A helical minibinder against a structural protein of prophage PssSM-02

The starting design is a 69-residue minibinder that lays its first and third helices against a structural protein of prophage PssSM-02.

Target sequence: MSAFYGRTAETALRLITRFGQPVTIRDIKPGEYDPETGSSGPETVTEQTAQGILLDFTGLEFQNNSLIKQGDKKLKVAAQGLEWAPDLLNKVVIQGRTWSIVPPLKEINPAGTPILYELQVRS

Starting binder sequence: DEPFTRLIEMALNFFIYFLDSEDKEEAYEAFKRFMEEFERRAERNGISEEMVEEMEELLSEFFEEFMRR

The predicted pose of the binder on its target:
């Protein structure tokens, strides 16, 4: 079973790599607060490159979900090869444009084998 | 909406469907219907035969692996 899920993750990555596009996932950690100065040091930025497919929401999806705002996109990201799991505090850079991740964030992770992340992104 | 990007989404959703499937006879029938619909949408939207064949190879590899589990 785990070999099947691993093969599934590999196949998803191959499909998305061939037909999708590179995306950058950016983790931004705030600088440490210094109570003596009342300020924070510089932010720490960590990035990883992933493969993803950026999609519009359909008109029906807009009608059925008031949490989807004009300009939001779906982003499907291959999980294999990621250094860390994306979270709601990460940013995504696609084609030079930076997007925030908004709820929902969905992980397809059968038996502990991550295959795909499905993200709603907003710029 | 790019029709090609929607075909890729359709393929990914089909992978997800099979993660929960326990009945291989039903899965085989579902795979046949999926492939017929996939081909029909690709033709309707003018997707190149080469790209369709590449996607179908990946889908078939996945399904063969699913059937062997």
């Amino acid at each position: 079973m785990s070999a099947f899920y691993g093969r599934t993750a590999e196949t998803a990555l191959r499909l998305i790599t061939r037909f999708g596009q590179p995306v950058t996932i950016r983790d931004i950690k705030p600088g440490e607060y210094d109570p003596e100065t009342g300020s924070s040091g510089p932010e720490t930025v960590t990035e990883q490159t992933a493969q993803g497919i950026l999609l519009d929401f359909t008109g029906l999806e807009f009608q059925n979900n008031s949490l989807i705002k004009q300009g939001d996109k779906k982003l499907k990201v291959a999980a294999q090869g990621l250094e860390w799991a994306p979270d709601l505090l990460n940013k995504v850079v696609i084609q030079g444009r930076t997007w925030s991740i908004v709820p929902p964030l969905k992980e397809i992770n059968p038996a502990g084998t991550p295959i795909l992340y499905e993200l709603q992104v907003r710029s | 909406d790019e029709p090609f990007t929607r075909l890729i989404e359709m393929a990914l959703n089909f992978f997800i469907y099979f993660l929960d499937s326990e009945d291989k006879e039903e899965a085989y029938e579902a795979f046949k219907r999926f492939m017929e619909e996939f081909e029909r949408r690709a033709e309707r939207n003018g997707i190149s035969e080469e790209m369709v064949e590449e996607m179908e190879e990946l889908l078939s590899e996945f399904f063969e692996e699913f059937m062997r589990r």

The first helix runs past target F19, I53 and L55, and its E9 pairs with target K74 and K76. The third follows a target helix from F4 to F19, pairing binder E54 and E61 with target R18 and R14. All structures and binding outcomes here are computed, not measured. Replacements always refer to the binder, and each mutant is made from and compared with the parent, the best design so far.

The first mutant combines R6E, E9D and E54I. R6 hydrogen-bonds to the backbone of target D56, while E9 and E54 form the salt bridges just described. With these replacements, contact with the target is predicted to weaken greatly. No reliable pose emerges. Shortening one acid and removing another may disrupt the charge pairing, though R6E could also be responsible.

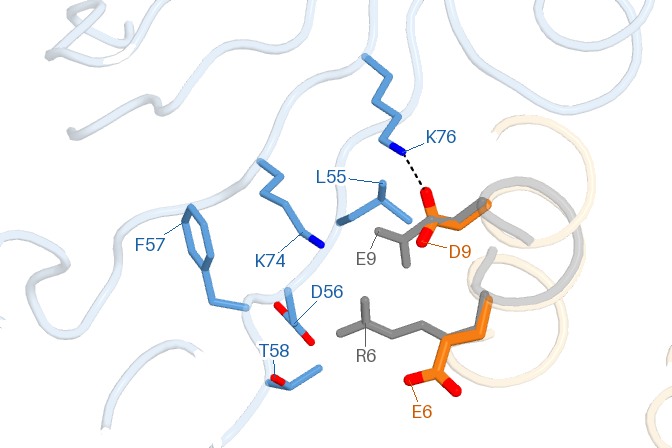
E9D and R6E near target D56, K74 and K76, with old side chains gray, new ones orange and target residues blue. Each close-up shows one of several predicted models, with close polar atoms joined by dashes; some don't hold up in repeat predictions, and the text doesn't count them.

Next come D1P, L12I and E61A. The backbone of D1 hydrogen-bonds to target D56, L12 lies against target I16 and K76, and E61 pairs with target R14. Versus the parent, this mutant is predicted to bind worse. I12 adds target L116, but P1 and A61 hold no steady contact, so lost polar interactions may outweigh the extra packing.

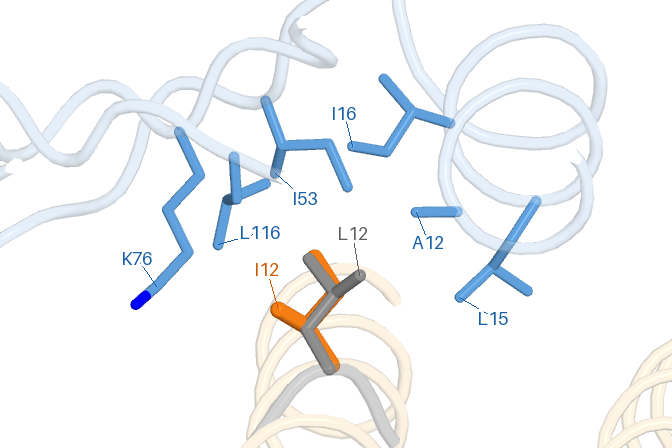
L12I beside target I16, K76 and L116.

Another mutant joins R6E to L19F. R6 bonds to the backbone of target D56, and L19 nestles among target Y5, T8, P110 and I115. As a result, much predicted affinity is lost, and the pose becomes uncertain. Glutamate cannot donate arginine's hydrogen bond, and phenylalanine may crowd its neighbours.

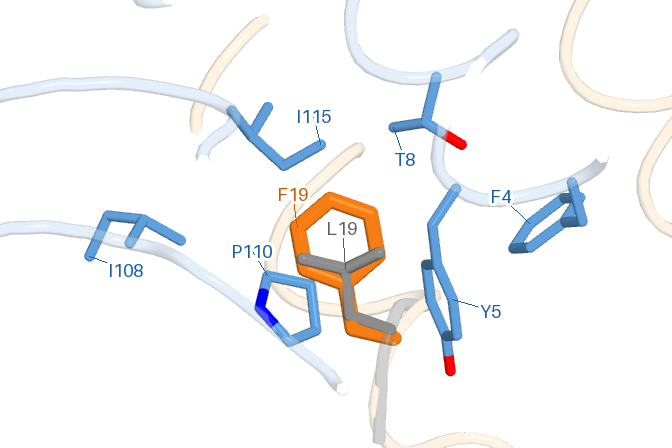
L19F among target Y5, T8, P110 and I115.

F4K and E54L alter a ring resting on target F19 and the acid paired with target R18. Once they are made, the binder is expected to grip far more loosely. K4 finds no stable partner, L54 only grazes target R18 and F19, and E9 loses its bridge to target K76. A charged lysine is probably a poor match for the aromatic surface.

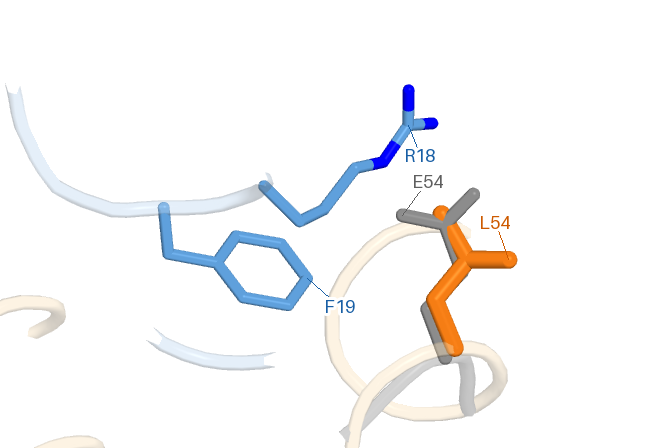
E54L near target R18 and F19.

T5Y, E9I and F62L follow. T5 touches target L55, E9 bridges target K74 and K76, and F62 covers target F4 and T8. In their presence, modelled binding appears greatly diminished. Y5 and L62 both reach additional target residues, but I9 merely leans on target K76. Added packing seems unable to replace the salt bridges.

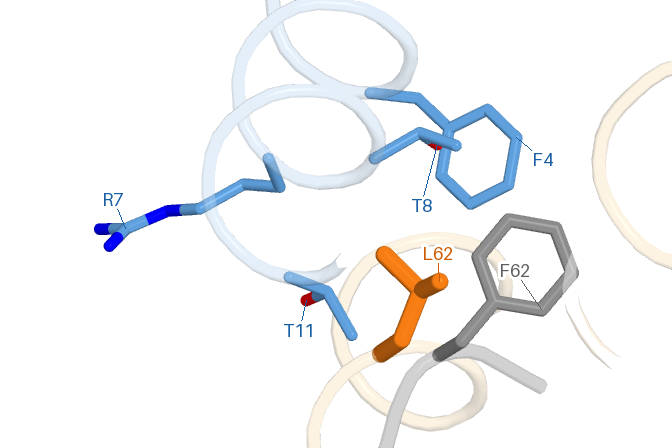
F62L facing target F4, R7, T8 and T11.

E54K and E61D change the acids that meet target R18 and R14. The predicted outcome is a large loss, with no dependable pose. Lysine brings positive charge toward an arginine, and aspartate may be too short to reach its partner.

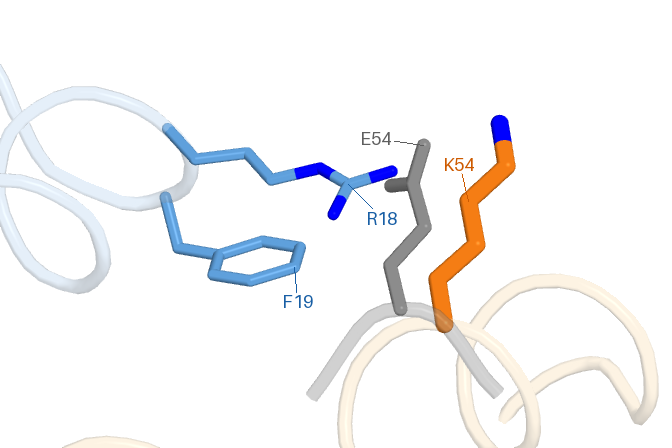
E54K near target R18 and F19.

D1V and E61D alter the residues bonded to target D56 and R14. When both are applied, contact is predicted to weaken sharply. Neither new residue engages the target steadily. Aspartate keeps the charge, so reach probably matters at position 61, although D1V may share the cost.

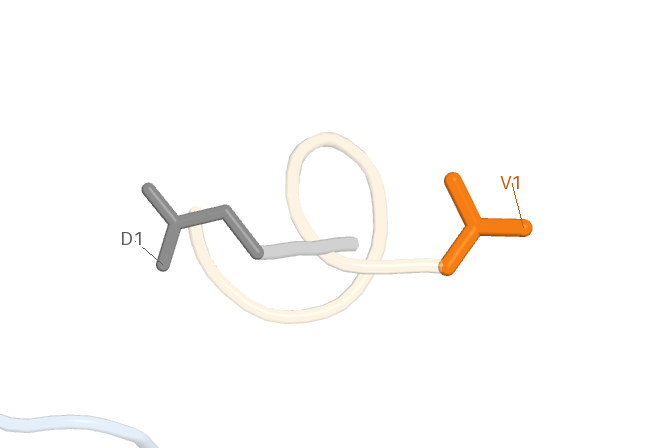
D1V, with the old binder laid onto the new pose and no target residue close enough to draw.

E54I and M55V replace the partner of target R18 and a methionine lying on target F19. Against the parent, the modelled mutant binds worse. Both new residues touch target F19, and I54 meets target R18 without a salt bridge. That loss may contribute, as may placing two beta-branched residues, which favor helices less, side by side.

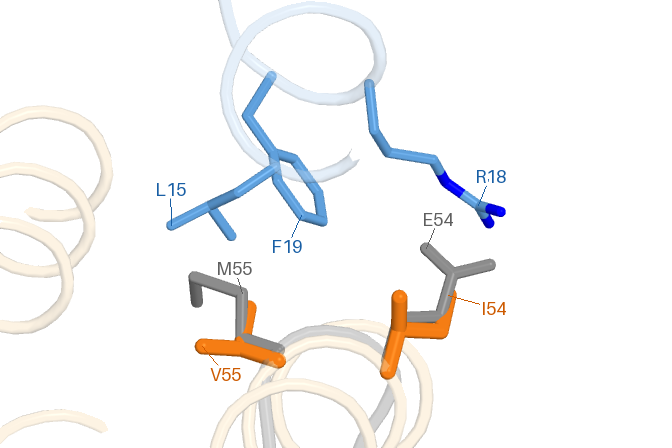
E54I and M55V beside target L15, R18 and F19.

I16M, E54R and E65S change residues that meet target I108, R18 and R7, respectively. Computed affinity falls steeply as a result, and the binder has no well-defined placement. Repulsion between R54 and target R18 is plausible, but the three effects cannot be separated.

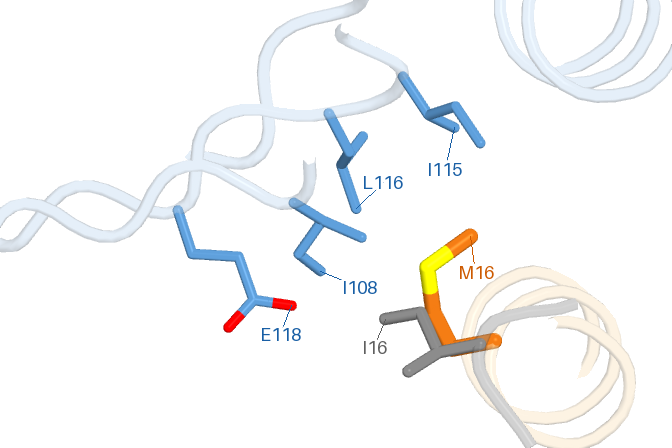
I16M near target I108, I115 and L116.

F62H and E65A act on the third helix, where F62 covers target F4 and T8 and E65 rests against target R7. Once they are made, the binder is predicted to grip more tightly. H62 keeps the old contacts, adds target R7 and T11, and hydrogen-bonds to the latter, while A65 touches target F4. A ring that both packs and bonds probably suits this partly polar patch, though either replacement may supply the gain. This mutant becomes the parent.

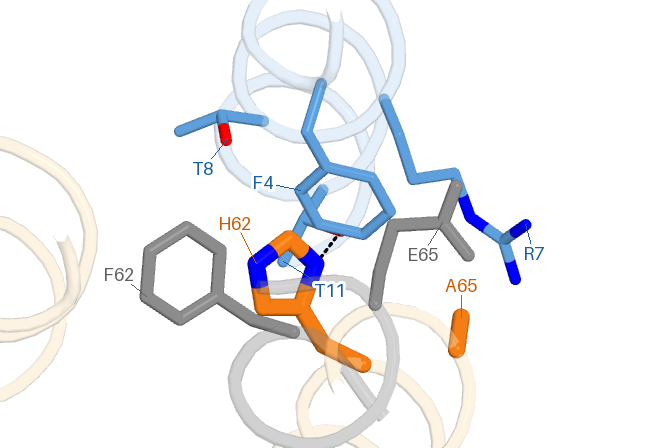
F62H and E65A against target F4, R7, T8 and T11.

The next mutant carries F4V, L12Y and R69K. Binder F4 lies on target F19, L12 on target A12 and I16, and R69 on target F4. In their presence, predicted binding appears much diminished, and no convincing pose is found. Tyrosine may be too bulky for its site, or valine too small for its own.

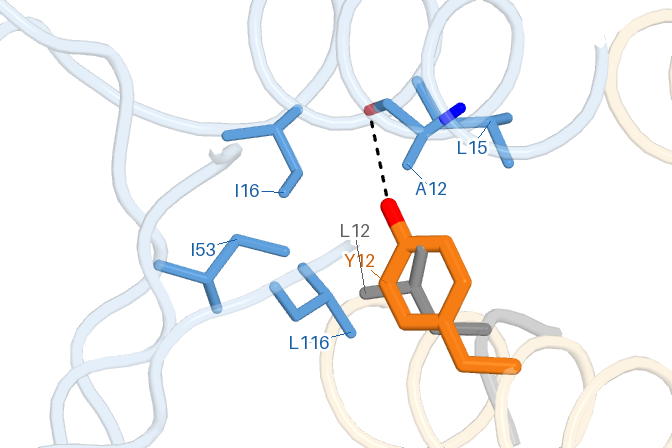
L12Y among target A12, L15, I16 and L116.

I8L, E9Y and A65Y come next. I8 touches target F19 and I53, E9 pairs with target K74 and K76, and A65 meets target F4. The computed outcome is a large loss. L8 adds target L15 and Y65 adds target R7, but Y9 lies along the lysines without balancing their charge, again suggesting that this site prefers an acid.

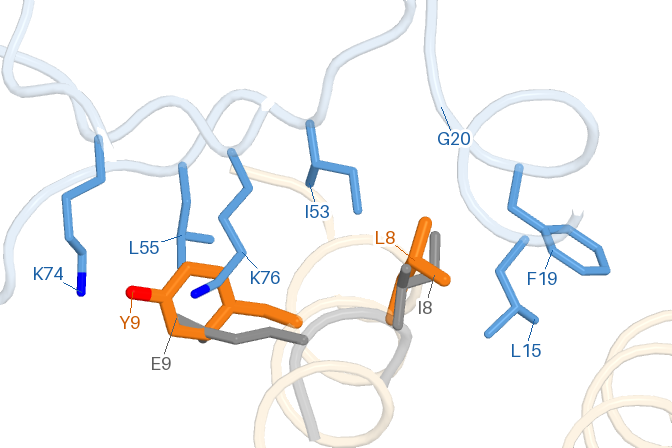
E9Y and I8L near target F19, I53, K74 and K76.

E2R, T5N and L58I are made together. E2 sits near the like-charged target D56, T5 touches target I53 and L55, and L58 lies on target R14 and L15. With these replacements, contact is predicted to strengthen. N5 keeps its packing and hydrogen-bonds to the backbone of target L54, R2 brushes target F19, G20 and Q21, and I58 retains leucine's partners. The new bond and the relief of repulsion may both help. This mutant becomes the parent.

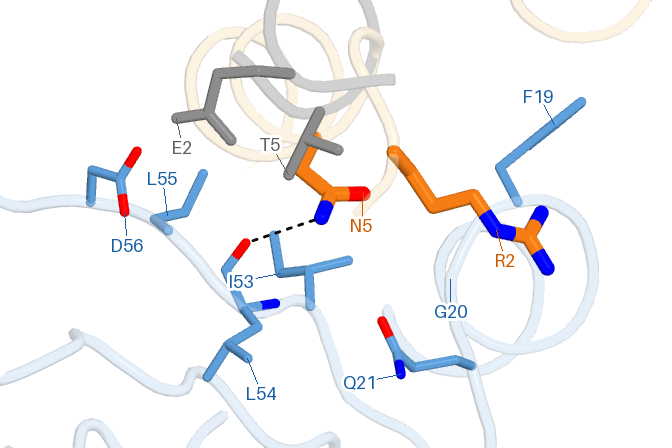
T5N and E2R near target F19, Q21, L54 and D56.

L12V, Y17I and H62S follow. L12 touches target A12, I16 and L116, Y17 skims target I108, and H62 spans target F4 to T11. Versus the parent, predicted binding is far worse. V12 loses target I16, I17 makes no lasting contact, and E9 loses its bridge to target K74. S62 still bonds to target T11 but gives up the ring's other contacts, suggesting that the bond alone is insufficient.

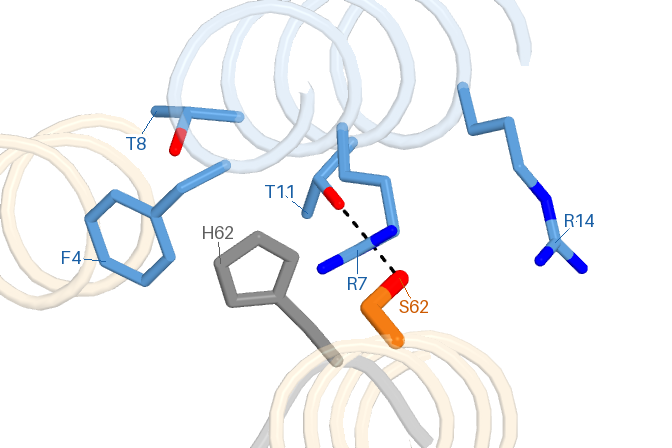
H62S facing target F4, R7, T8 and T11.

In F4L, L19A and F66W, the two phenylalanines rest on target F19 and F4, respectively, while L19 has no steady contact in this parent. Predicted affinity is neither appreciably gained nor lost. L4 and W66 keep the same partners, and A19 and binder D20 meet target Y5. Both phenylalanine sites seem to accept other sizeable hydrophobic groups. The parent is retained.

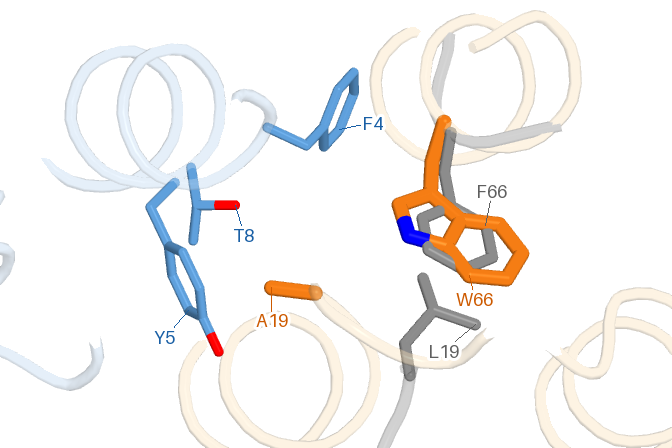
F66W and L19A near target F4, Y5 and T8.

R2E, R6A and L12V alter R2, which brushes target F19, R6, which meets target L55 and the D56 backbone, and L12, which packs around target I16. The resulting binder is expected to grip far more loosely. E2 bonds to the backbone of target D56 but brings like charges together, A6 scarcely reaches target L55, and V12 keeps only target L116. Repulsion and the missing arginine contacts are plausible causes.

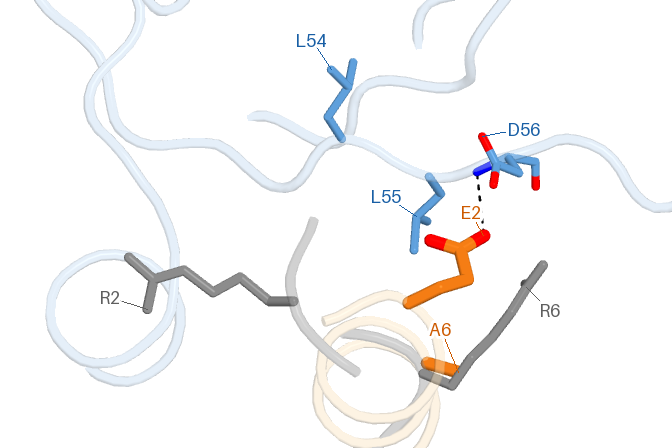
R2E and R6A near target L54, L55 and D56, with the old binder laid onto the new pose.

L12V is also paired with M51N, changing the residue against target A12, I16 and L116 and a methionine on target F19. In their presence, modelled binding appears essentially unaffected. N51 keeps its partner, and as V12 lets go of target I16, binder I8 picks it up. Valine can thus be tolerated, which points to its companion replacements in the earlier losses. The parent stays.

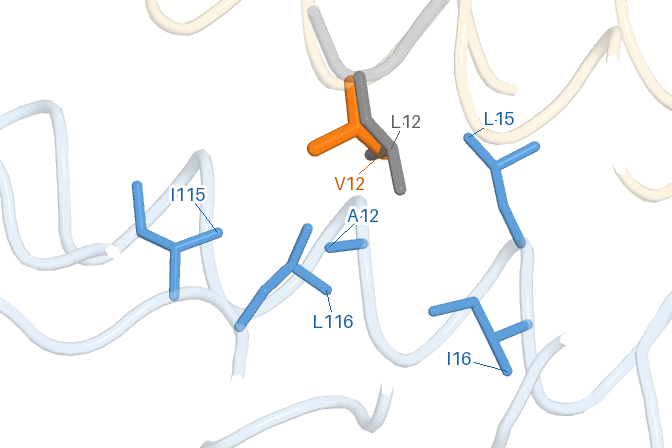
L12V among target A12, I16 and L116.

F4Y, I8V and E54Q change three residues around target F19, with I8 also touching target I53 and E54 bridging target R18. The predicted outcome is little or no change. All three still meet target F19, though the salt bridge is gone. That bridge seems dispensable here, so its absence alone may not explain the earlier losses involving position 54. The parent is kept.

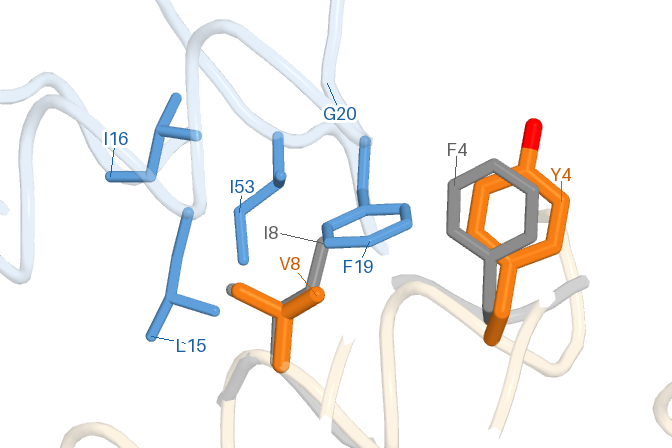
I8V and F4Y beside target F19 and I53.

The best design overall carries E2R, T5N, L58I, F62H and E65A. It has a confidently modelled interface and is predicted to bind far better than the start.

Final binder sequence: DRPFNRLIEMALNFFIYFLDSEDKEEAYEAFKRFMEEFERRAERNGISEEMVEEMEEILSEHFEAFMRR

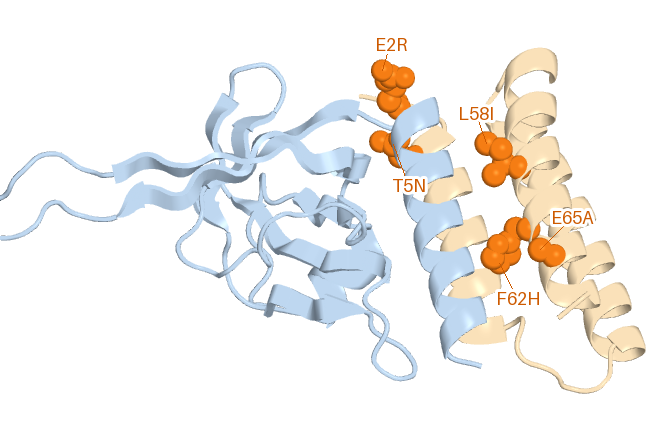
The final complex, with the target pale blue, the binder pale orange and side chains that differ from the start as orange spheres.

Because replacements came in groups, preferences at single positions remain inferences. The predictions favor a hydrophobic core of binder positions 4, 8, 12, 55 and 58 against target L15, I16, F19 and I53, with a large ring at 66 on target F4. Phenylalanine, tyrosine or leucine serves at 4, and medium aliphatic residues at 8 and 12. Around this core they favor full-length glutamates at 9 and 61 for target K74, K76 and R14, and R6 and N5 for the target backbone at D56 and L54. They also favor H62 for packing and bonding at target T11, alongside a small A65, and glutamate or glutamine at 54. They weigh against acids at 2 and 6 near target D56, positive charge at 4 or 54, shortened or uncharged residues at 9 and 61, and stripping the ring from 62.